Interviewer: The target is a YecA family protein from Gammaproteobacteria.

Target sequence: MSAQNSLSFANVQAALGGENFQGHASEIHGLLTGIISSGFPFEDAGYLPIINDFFNNGEGLGKPLKDLIKTMYGEIWQAVLDDNFSFQLLVPDDDEAIVERGNALGLWVQGFNLGFGLQQTKNTKLSEEVDEIIKDFADIANLSNELDEDEDTEQAYYEILEYVRISALLCFAELGAKPDLTEPTNTLH

Starting binder sequence: MKIEDVEKLIEMLSEIIKIEDREEIEKEGDKLIEIAEEAADNPNFERLVDAVENYFDFYKKSGDKEYLKRALKLIKRFLRVMEIRNS

Modelled complex:
């Protein structure tokens, strides 16, 4: 079974729990996406120490966690490069409580802004639209803790989710590294 | 869905936002969604169309044109992604 096509929030969260890893799957996915969207090279393994530092206190990732993070990283790259725009946020599925989905969405955008920010230099100039996206994600992170359970909250959640998805795709489109796909050694696994 | 399809939706929605009559906005919105659904040729474009339809539903409930402006922003951002990829 290919983990690249079957990674779900539940599967990732369970795997993290099985390793006593305290990171939230949505925040990790957001962080990796932010790193990727801001110009990080595909071949660079530097995302692993970043995850270790932020979520594991620098204590070292065991092989199962390292393999999981590598799989997530590769799947994000595959998705953001996909011509059919298949990228999706890693969040709890539709039958989970809205409070849990809202919390996960907030953690996702918080992680994204953190990962994106790691690649920024003082000389990096962001387009007006990307600059707006980073601000919007910060606002979304702050609002996710105030969700009420009602019909309008469900609908609003999906609106914000799609907004975030397309905004992350724009960041990647403007700033992401573009692997040379004409060479076999640069293809995604 | 082609860049031309997305550009048409943007043009239509830009004109819809100028309408003052709520019932007319709703009728024109239904036409926009029908055109968008016919143009959406995979699940990821269908998801975009569903999001736009949800913004129209919020407008129908509230009468607040800000929801239509948010829909317009979303579609324009998607067009920009498509344009960058094709350049």

All structures and binding outcomes here are computed, not measured.

The first mutant is R47V+N54S+Y55R. What happens?

Designer: The binder's Arg47 lies against target Glu162, near the like charge of Arg165, while its Asn54 hydrogen-bonds to target Gln155 and its Tyr55 rests on target Glu159. The mutant is predicted to bind more weakly, so the starting design remains the baseline. Ser54 and Arg55 both form hydrogen bonds, but binder Phe58 loses target Ala156, and binder Lys61 loses its hydrogen bond to Gln155. Those losses may outweigh the gains, though no single edit can be blamed.

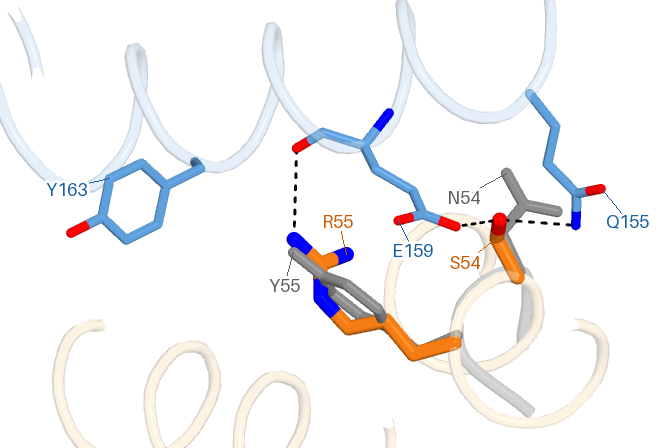
N54S+Y55R near target Gln155, Glu159 and Tyr163, with old side chains gray, new ones orange and target residues blue. Here and below, any dashes link polar atoms that lie close in one sampled model; the text follows the consensus of the predictions, so the two can differ.

Interviewer: What about N54A alone?

Designer: Asn54 both touches and hydrogen-bonds to target Gln155. With alanine there, the design is predicted to bind more tightly and becomes the baseline. Ala54 still touches Gln155, so the hydrogen bond appears dispensable. Alanine's preference for helices may steady the binder's third helix.

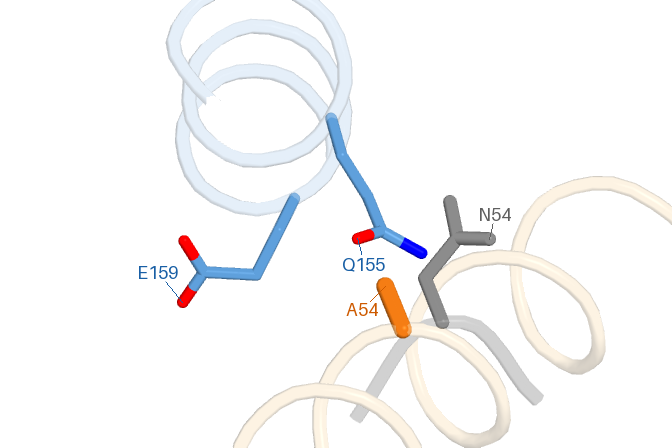
N54A beside target Gln155 and Glu159.

Interviewer: How does R77L+R85K fare?

Designer: Binder Arg77 forms salt bridges with target Glu129, Glu132 and Asp136, and hydrogen bonds with Tyr163 and Ser167. Binder Arg85 bonds to the target backbone at Val80 and Asp82. This pair is predicted to bind more weakly and is dropped. Lys85 preserves the backbone bonds, whereas Leu77 retains only a contact with Tyr163, making the lost polar network the likelier cause.

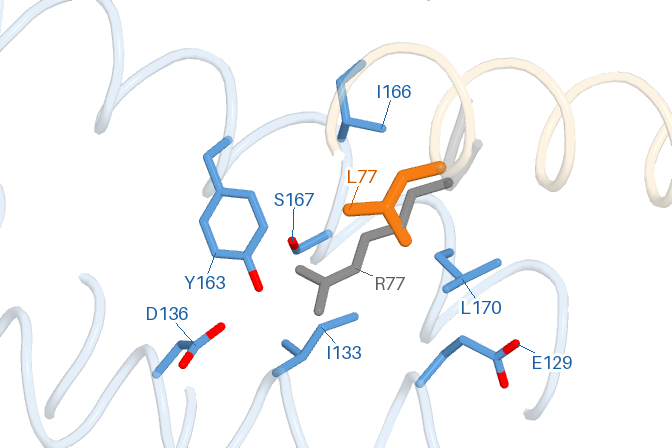
R77L among target Glu129, Asp136, Tyr163 and Ser167.

Interviewer: And F58L?

Designer: The binder's Phe58 lies across target Asp152, Gln155 and Ala156. The leucine version is predicted to bind more weakly, so phenylalanine stays. Leu58 only grazes target Glu159, which suggests that it lacks the ring's reach and breadth for covering this stretch of helix.

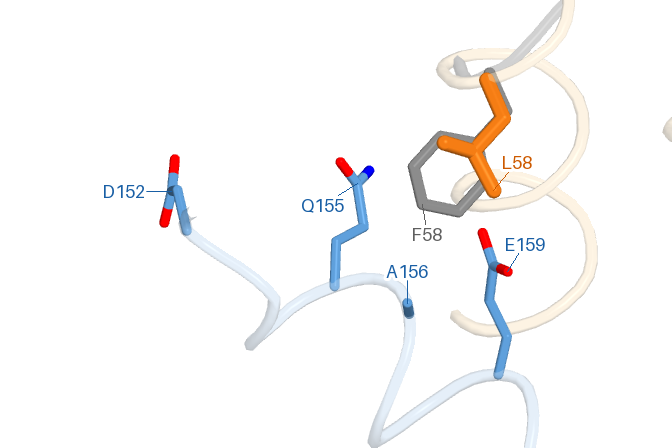
F58L near target Asp152, Gln155, Ala156 and Glu159.

Interviewer: What does N44L+M82I do?

Designer: Binder Asn44 hydrogen-bonds to the backbone of target Asn84, touches Phe85 and Ser86 in the same loop, and bonds through its own backbone to target Arg165. Binder Met82 also touches Phe85. The mutant is predicted to bind far more weakly. Both replacements still meet Phe85, but position 44's hydrogen bonds vanish, and binder Phe45 loses that ring. Leucine's inability to bond to the loop may matter, although M82I could contribute.

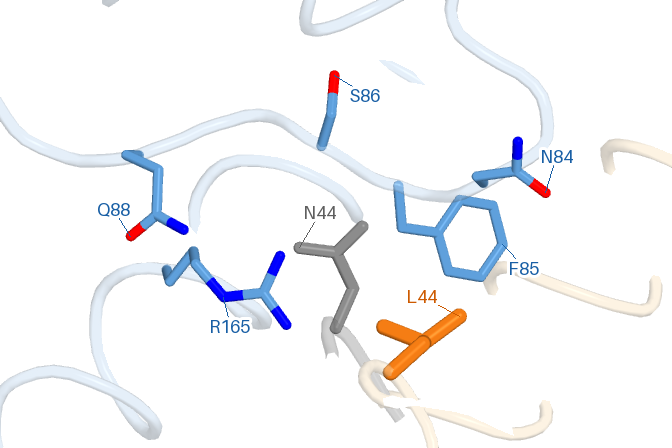
N44L beside target Asn84, Phe85, Ser86 and Arg165.

Interviewer: What comes of N44Y+L48W?

Designer: Asn44 holds that target loop, and binder Leu48 makes a backbone hydrogen bond to target Glu162. The result is predicted to bind more weakly, leaving the baseline unchanged. Tyr44 spreads over target Phe85, Ser86 and Gln88, and Trp48 leans on Glu162, but the bonds to target Asn84 and Glu162 are gone. Extra surface seems a poor substitute for them.

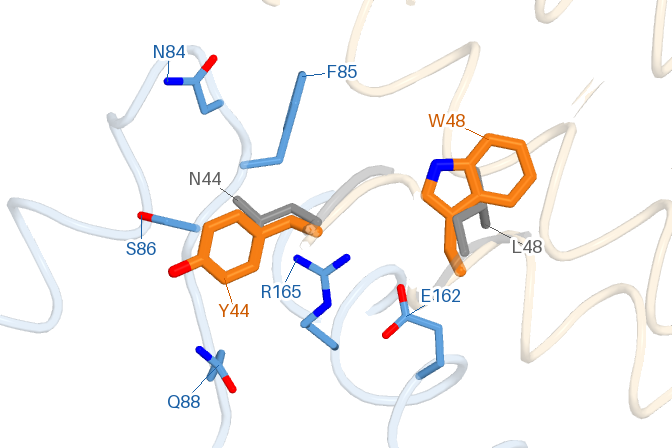
N44Y+L48W with target Asn84, Phe85, Gln88 and Glu162.

Interviewer: And N44I+V81W?

Designer: Besides Asn44 at the loop, this changes binder Val81, which nestles among target Phe85, Leu169 and Leu170. The design is predicted to bind far more weakly. No reliable bound arrangement emerges, so its contacts are unknown. Tryptophan may overfill the space valine occupies, and isoleucine has no side-chain group for hydrogen bonding.

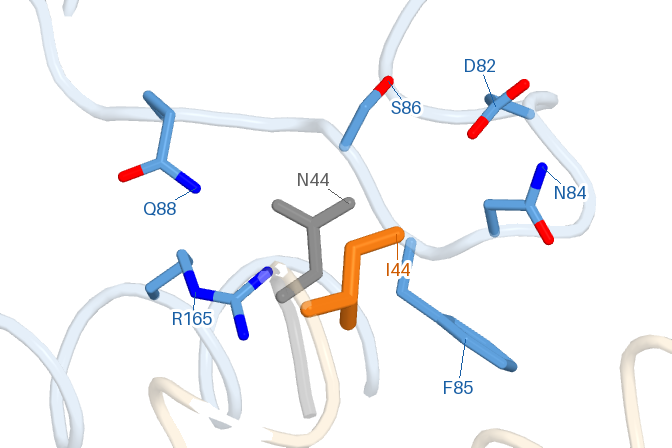
N44I laid onto the earlier design's pose, near target Asn84, Phe85, Ser86 and Arg165.

Interviewer: How about L48M+A54M+I84H?

Designer: In the baseline, Leu48 meets target Glu162, Ala54 meets target Gln155, and Ile84 sits on target Ala173 and Glu174. This combination is predicted to bind far more weakly. Met48 hardly reaches Glu162, Met54 adds target Glu159, and His84 keeps isoleucine's partners. Binder Phe45 loses target Phe85, but the contacts don't clearly explain so large a drop.

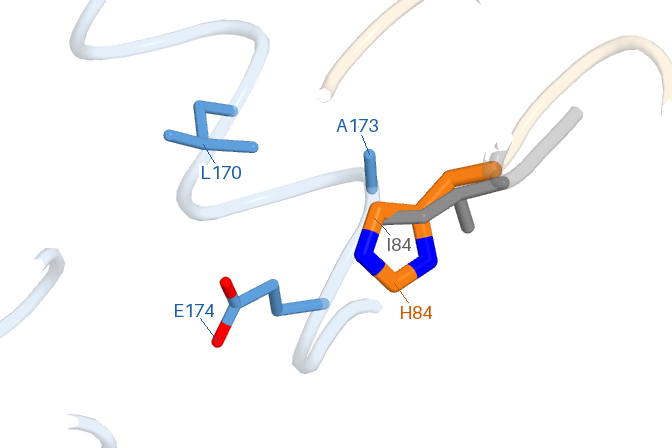
I84H near target Leu170, Ala173 and Glu174.

Interviewer: What happens with A51E+Y55L?

Designer: Binder Ala51 touches target Glu162, and binder Tyr55 hydrogen-bonds to target Glu159. The mutant is predicted to bind more tightly, and both edits enter the baseline. Glu51 lies against target Tyr158, Glu159 and Glu162 and bonds to the Glu159 backbone. Leu55 still touches Glu159, which gains a salt bridge with binder Arg70. Removing tyrosine may free that carboxylate for arginine, though this mutant cannot separate the two edits.

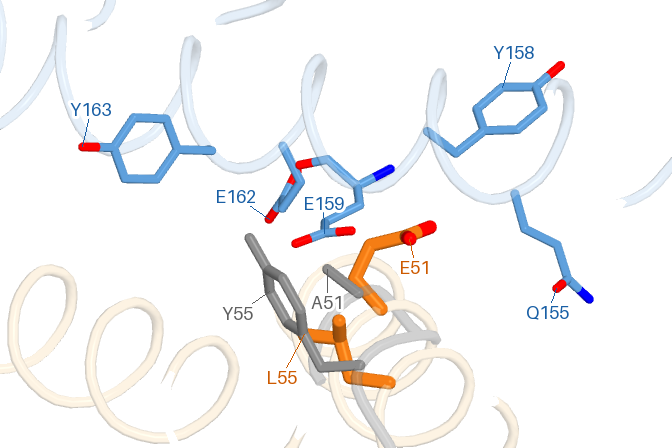
A51E+Y55L beside target Tyr158, Glu159 and Glu162.

Interviewer: What does E51G do by itself?

Designer: It removes the side chain spanning target Tyr158, Glu159 and Glu162. That design is predicted to bind more weakly and is set aside. Gly51 only brushes Glu159. Lost packing could be responsible, as could glycine's flexibility within a helix.

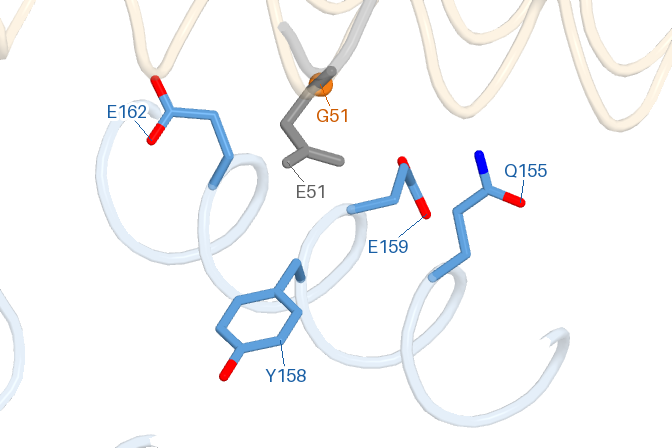
E51G near target Gln155, Tyr158, Glu159 and Glu162.

Interviewer: And R70Q+L74F+R85N?

Designer: Binder Arg70 pairs with target Glu159, and binder Leu74 fits against target Glu162, Tyr163 and Ile166. Binder Arg85 bonds to the target backbone from Val80 to Asp82 and pairs with Asp83. The mutant is predicted to bind far more weakly, with no trustworthy placement on the target. Removing two positive charges from an acidic interface may hurt, as may crowding at position 74.

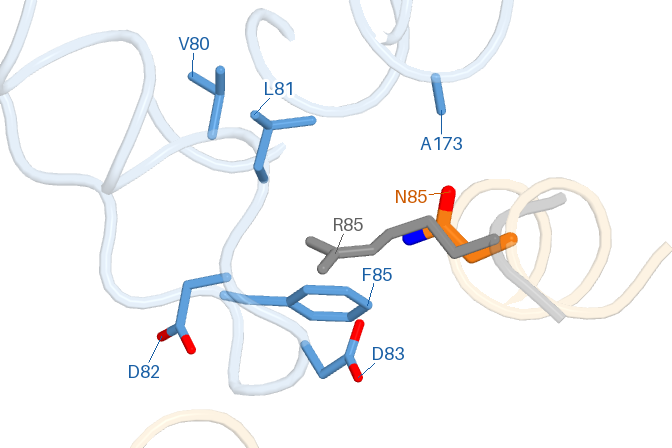
R85N with target Val80, Leu81, Asp82, Asp83 and Phe85.

Interviewer: Where does L48F+R77T lead?

Designer: Binder Leu48 only skims target Glu162 and Ile166 here, while binder Arg77 bridges to target Glu129 and Glu132 and bonds to Tyr163 and Ser167. The edited binder is predicted to bind far more weakly. Phe48 gains nothing, and Thr77 touches target Ile166 and Leu170 without any of those polar links. Threonine is probably too short, and it lacks the charge.

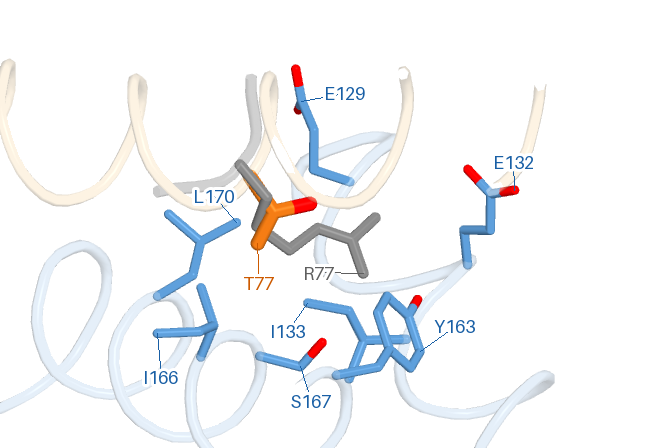
R77T among target Glu129, Glu132, Tyr163, Ile166 and Leu170.

Interviewer: What about E51G+D57N+F78L?

Designer: Binder Glu51 covers target Tyr158, Glu159 and Glu162. The binder's Asp57 has no lasting target contact, and its Phe78 touches target Phe85 and Ile166. Together the edits give a design predicted to bind more tightly, which becomes the baseline. Gly51 and Asn57 make only glancing contacts, Leu78 keeps both partners, and binder Leu48 settles onto Ile166.

Since E51G alone is unfavorable, the gain presumably involves D57N, F78L or the combination. Asn57 removes a negative charge near an acidic target, and Leu78 may let its neighbors fit better.

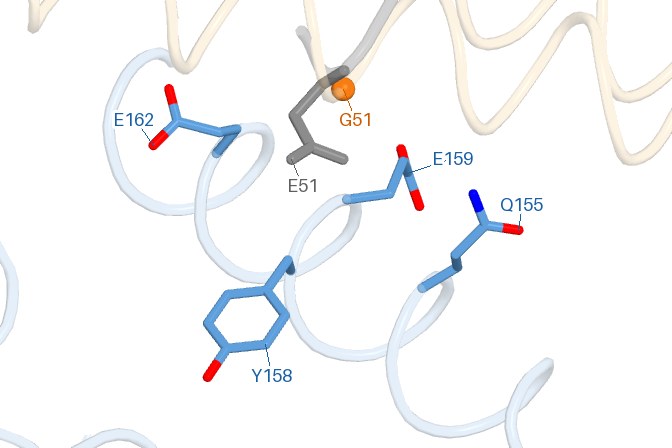
E51G beside target Gln155, Tyr158, Glu159 and Glu162.

Interviewer: How does F58S+I84T compare?

Designer: Binder Phe58 covers target Asp152, Gln155 and Ala156, and binder Ile84 covers target Ala173 and Glu174. This mutant is predicted to bind far more weakly. Ser58 trades its packing for a hydrogen bond to target Glu159, and Thr84 keeps only Ala173. Small polar side chains probably give up too much contact at both ends of the interface.

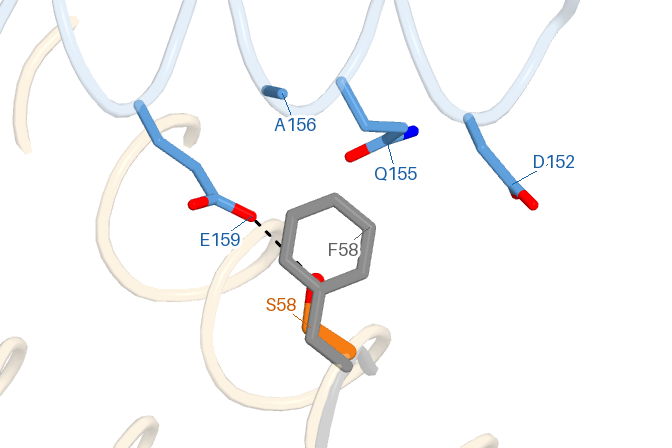
F58S near target Asp152, Gln155, Ala156 and Glu159.

Interviewer: And R70K+R77W+R85L?

Designer: These binder arginines engage, respectively, the target's Glu159, its acidic cluster around Glu132, and its backbone at Val80 and Asp82. Without them, the design is predicted to bind far more weakly. Lys70 finds no stable partner, Trp77 packs broadly but makes no salt bridges or hydrogen bonds, and Leu85 shifts to target Ala173. Bulk apparently cannot replace arginine's polar contacts.

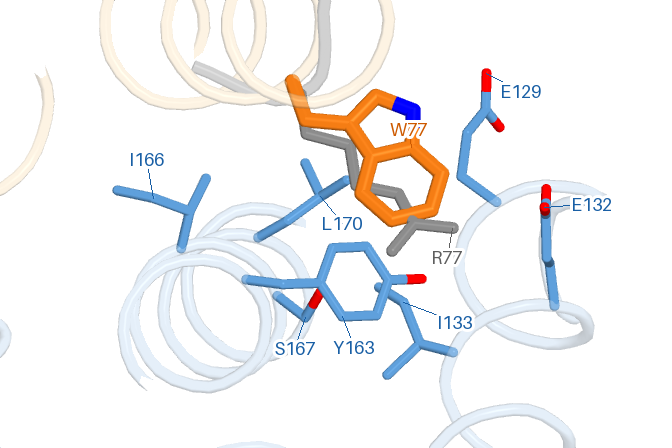
R77W among target Glu129, Glu132, Ile133, Tyr163 and Leu170.

Interviewer: What does L55Y do?

Designer: Binder Leu55 rests on target Glu159. With the original tyrosine restored, the design is predicted to bind far more weakly, so leucine stays. Tyr55 hydrogen-bonds to Glu159, and binder Arg70 loses its salt bridge there. This single edit supports the idea that tyrosine competes with a more valuable charge pair.

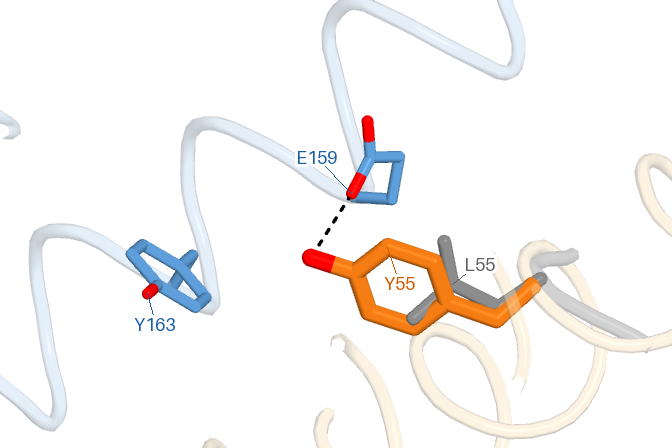
L55Y beside target Glu159 and Tyr163.

Interviewer: What about L48Y+I84Y?

Designer: Binder Leu48 touches target Ile166, and binder Ile84 touches target Ala173 and Glu174. The double tyrosine mutant is predicted to bind far more weakly. Those contacts survive, and Tyr84 adds target Leu170, so the contacts don't explain the result. The larger rings may strain the fit.

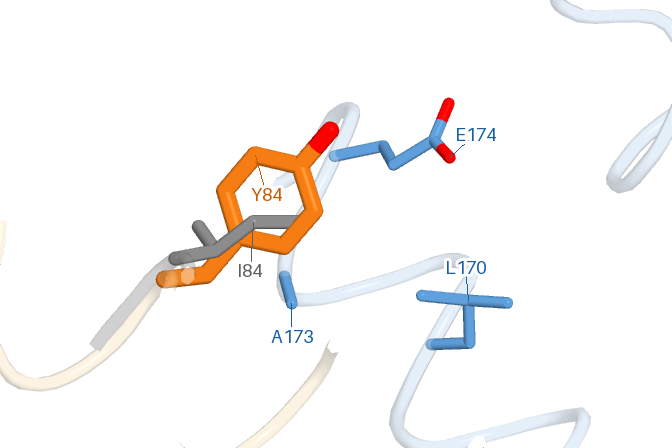
I84Y near target Leu170, Ala173 and Glu174.

Interviewer: Which design comes out best overall?

Designer: The one carrying A51G+N54A+Y55L+D57N+F78L relative to the start. It is predicted to bind far more tightly than the starting design, with a confidently modelled interface.

Final sequence: MKIEDVEKLIEMLSEIIKIEDREEIEKEGDKLIEIAEEAADNPNFERLVDGVEALFNFYKKSGDKEYLKRALKLIKRLLRVMEIRNS

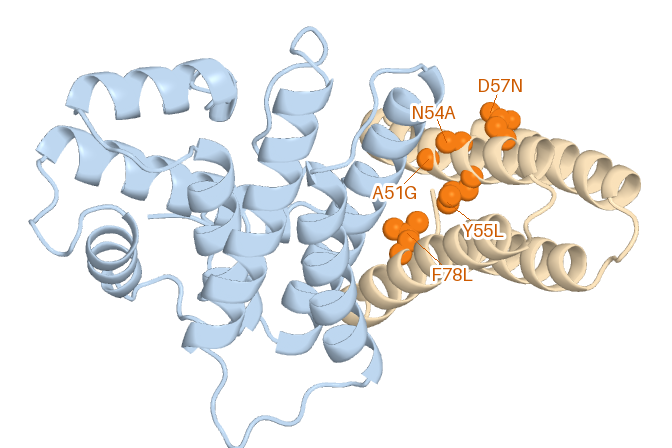
The whole final complex, with the target pale blue, the binder pale orange and side chains that differ from the start as orange spheres.

Interviewer: What does this target want from a binder?

Designer: The predictions favor long, positive side chains facing its acidic surface. Binder Arg77 reaches target Glu129, Glu132 and Asp136, binder Arg70 pairs with target Glu159, and binder Arg85 bonds to the target backbone at Val80 and Asp82. They also favor asparagine at binder position 44, bonding to the target loop. These positions change only alongside others, so their individual worth is inferred.

The hydrophobic patch of target Phe85, Ile166, Leu169 and Leu170 appears to suit moderate aliphatic side chains, supplied by binder Leu48, Leu74, Leu78 and Val81, with Ile84 alongside. On the binder's third helix, single edits support phenylalanine at 58, alanine at 54 and leucine at 55.

The predictions disfavor tyrosine at 55, smaller side chains at 58, and combinations that remove the arginines, make position 44 hydrophobic, or put rings at 48, 74, 81 or 84. An added hydrogen bond or a broader contact does not reliably improve predicted binding, especially when it displaces a salt bridge.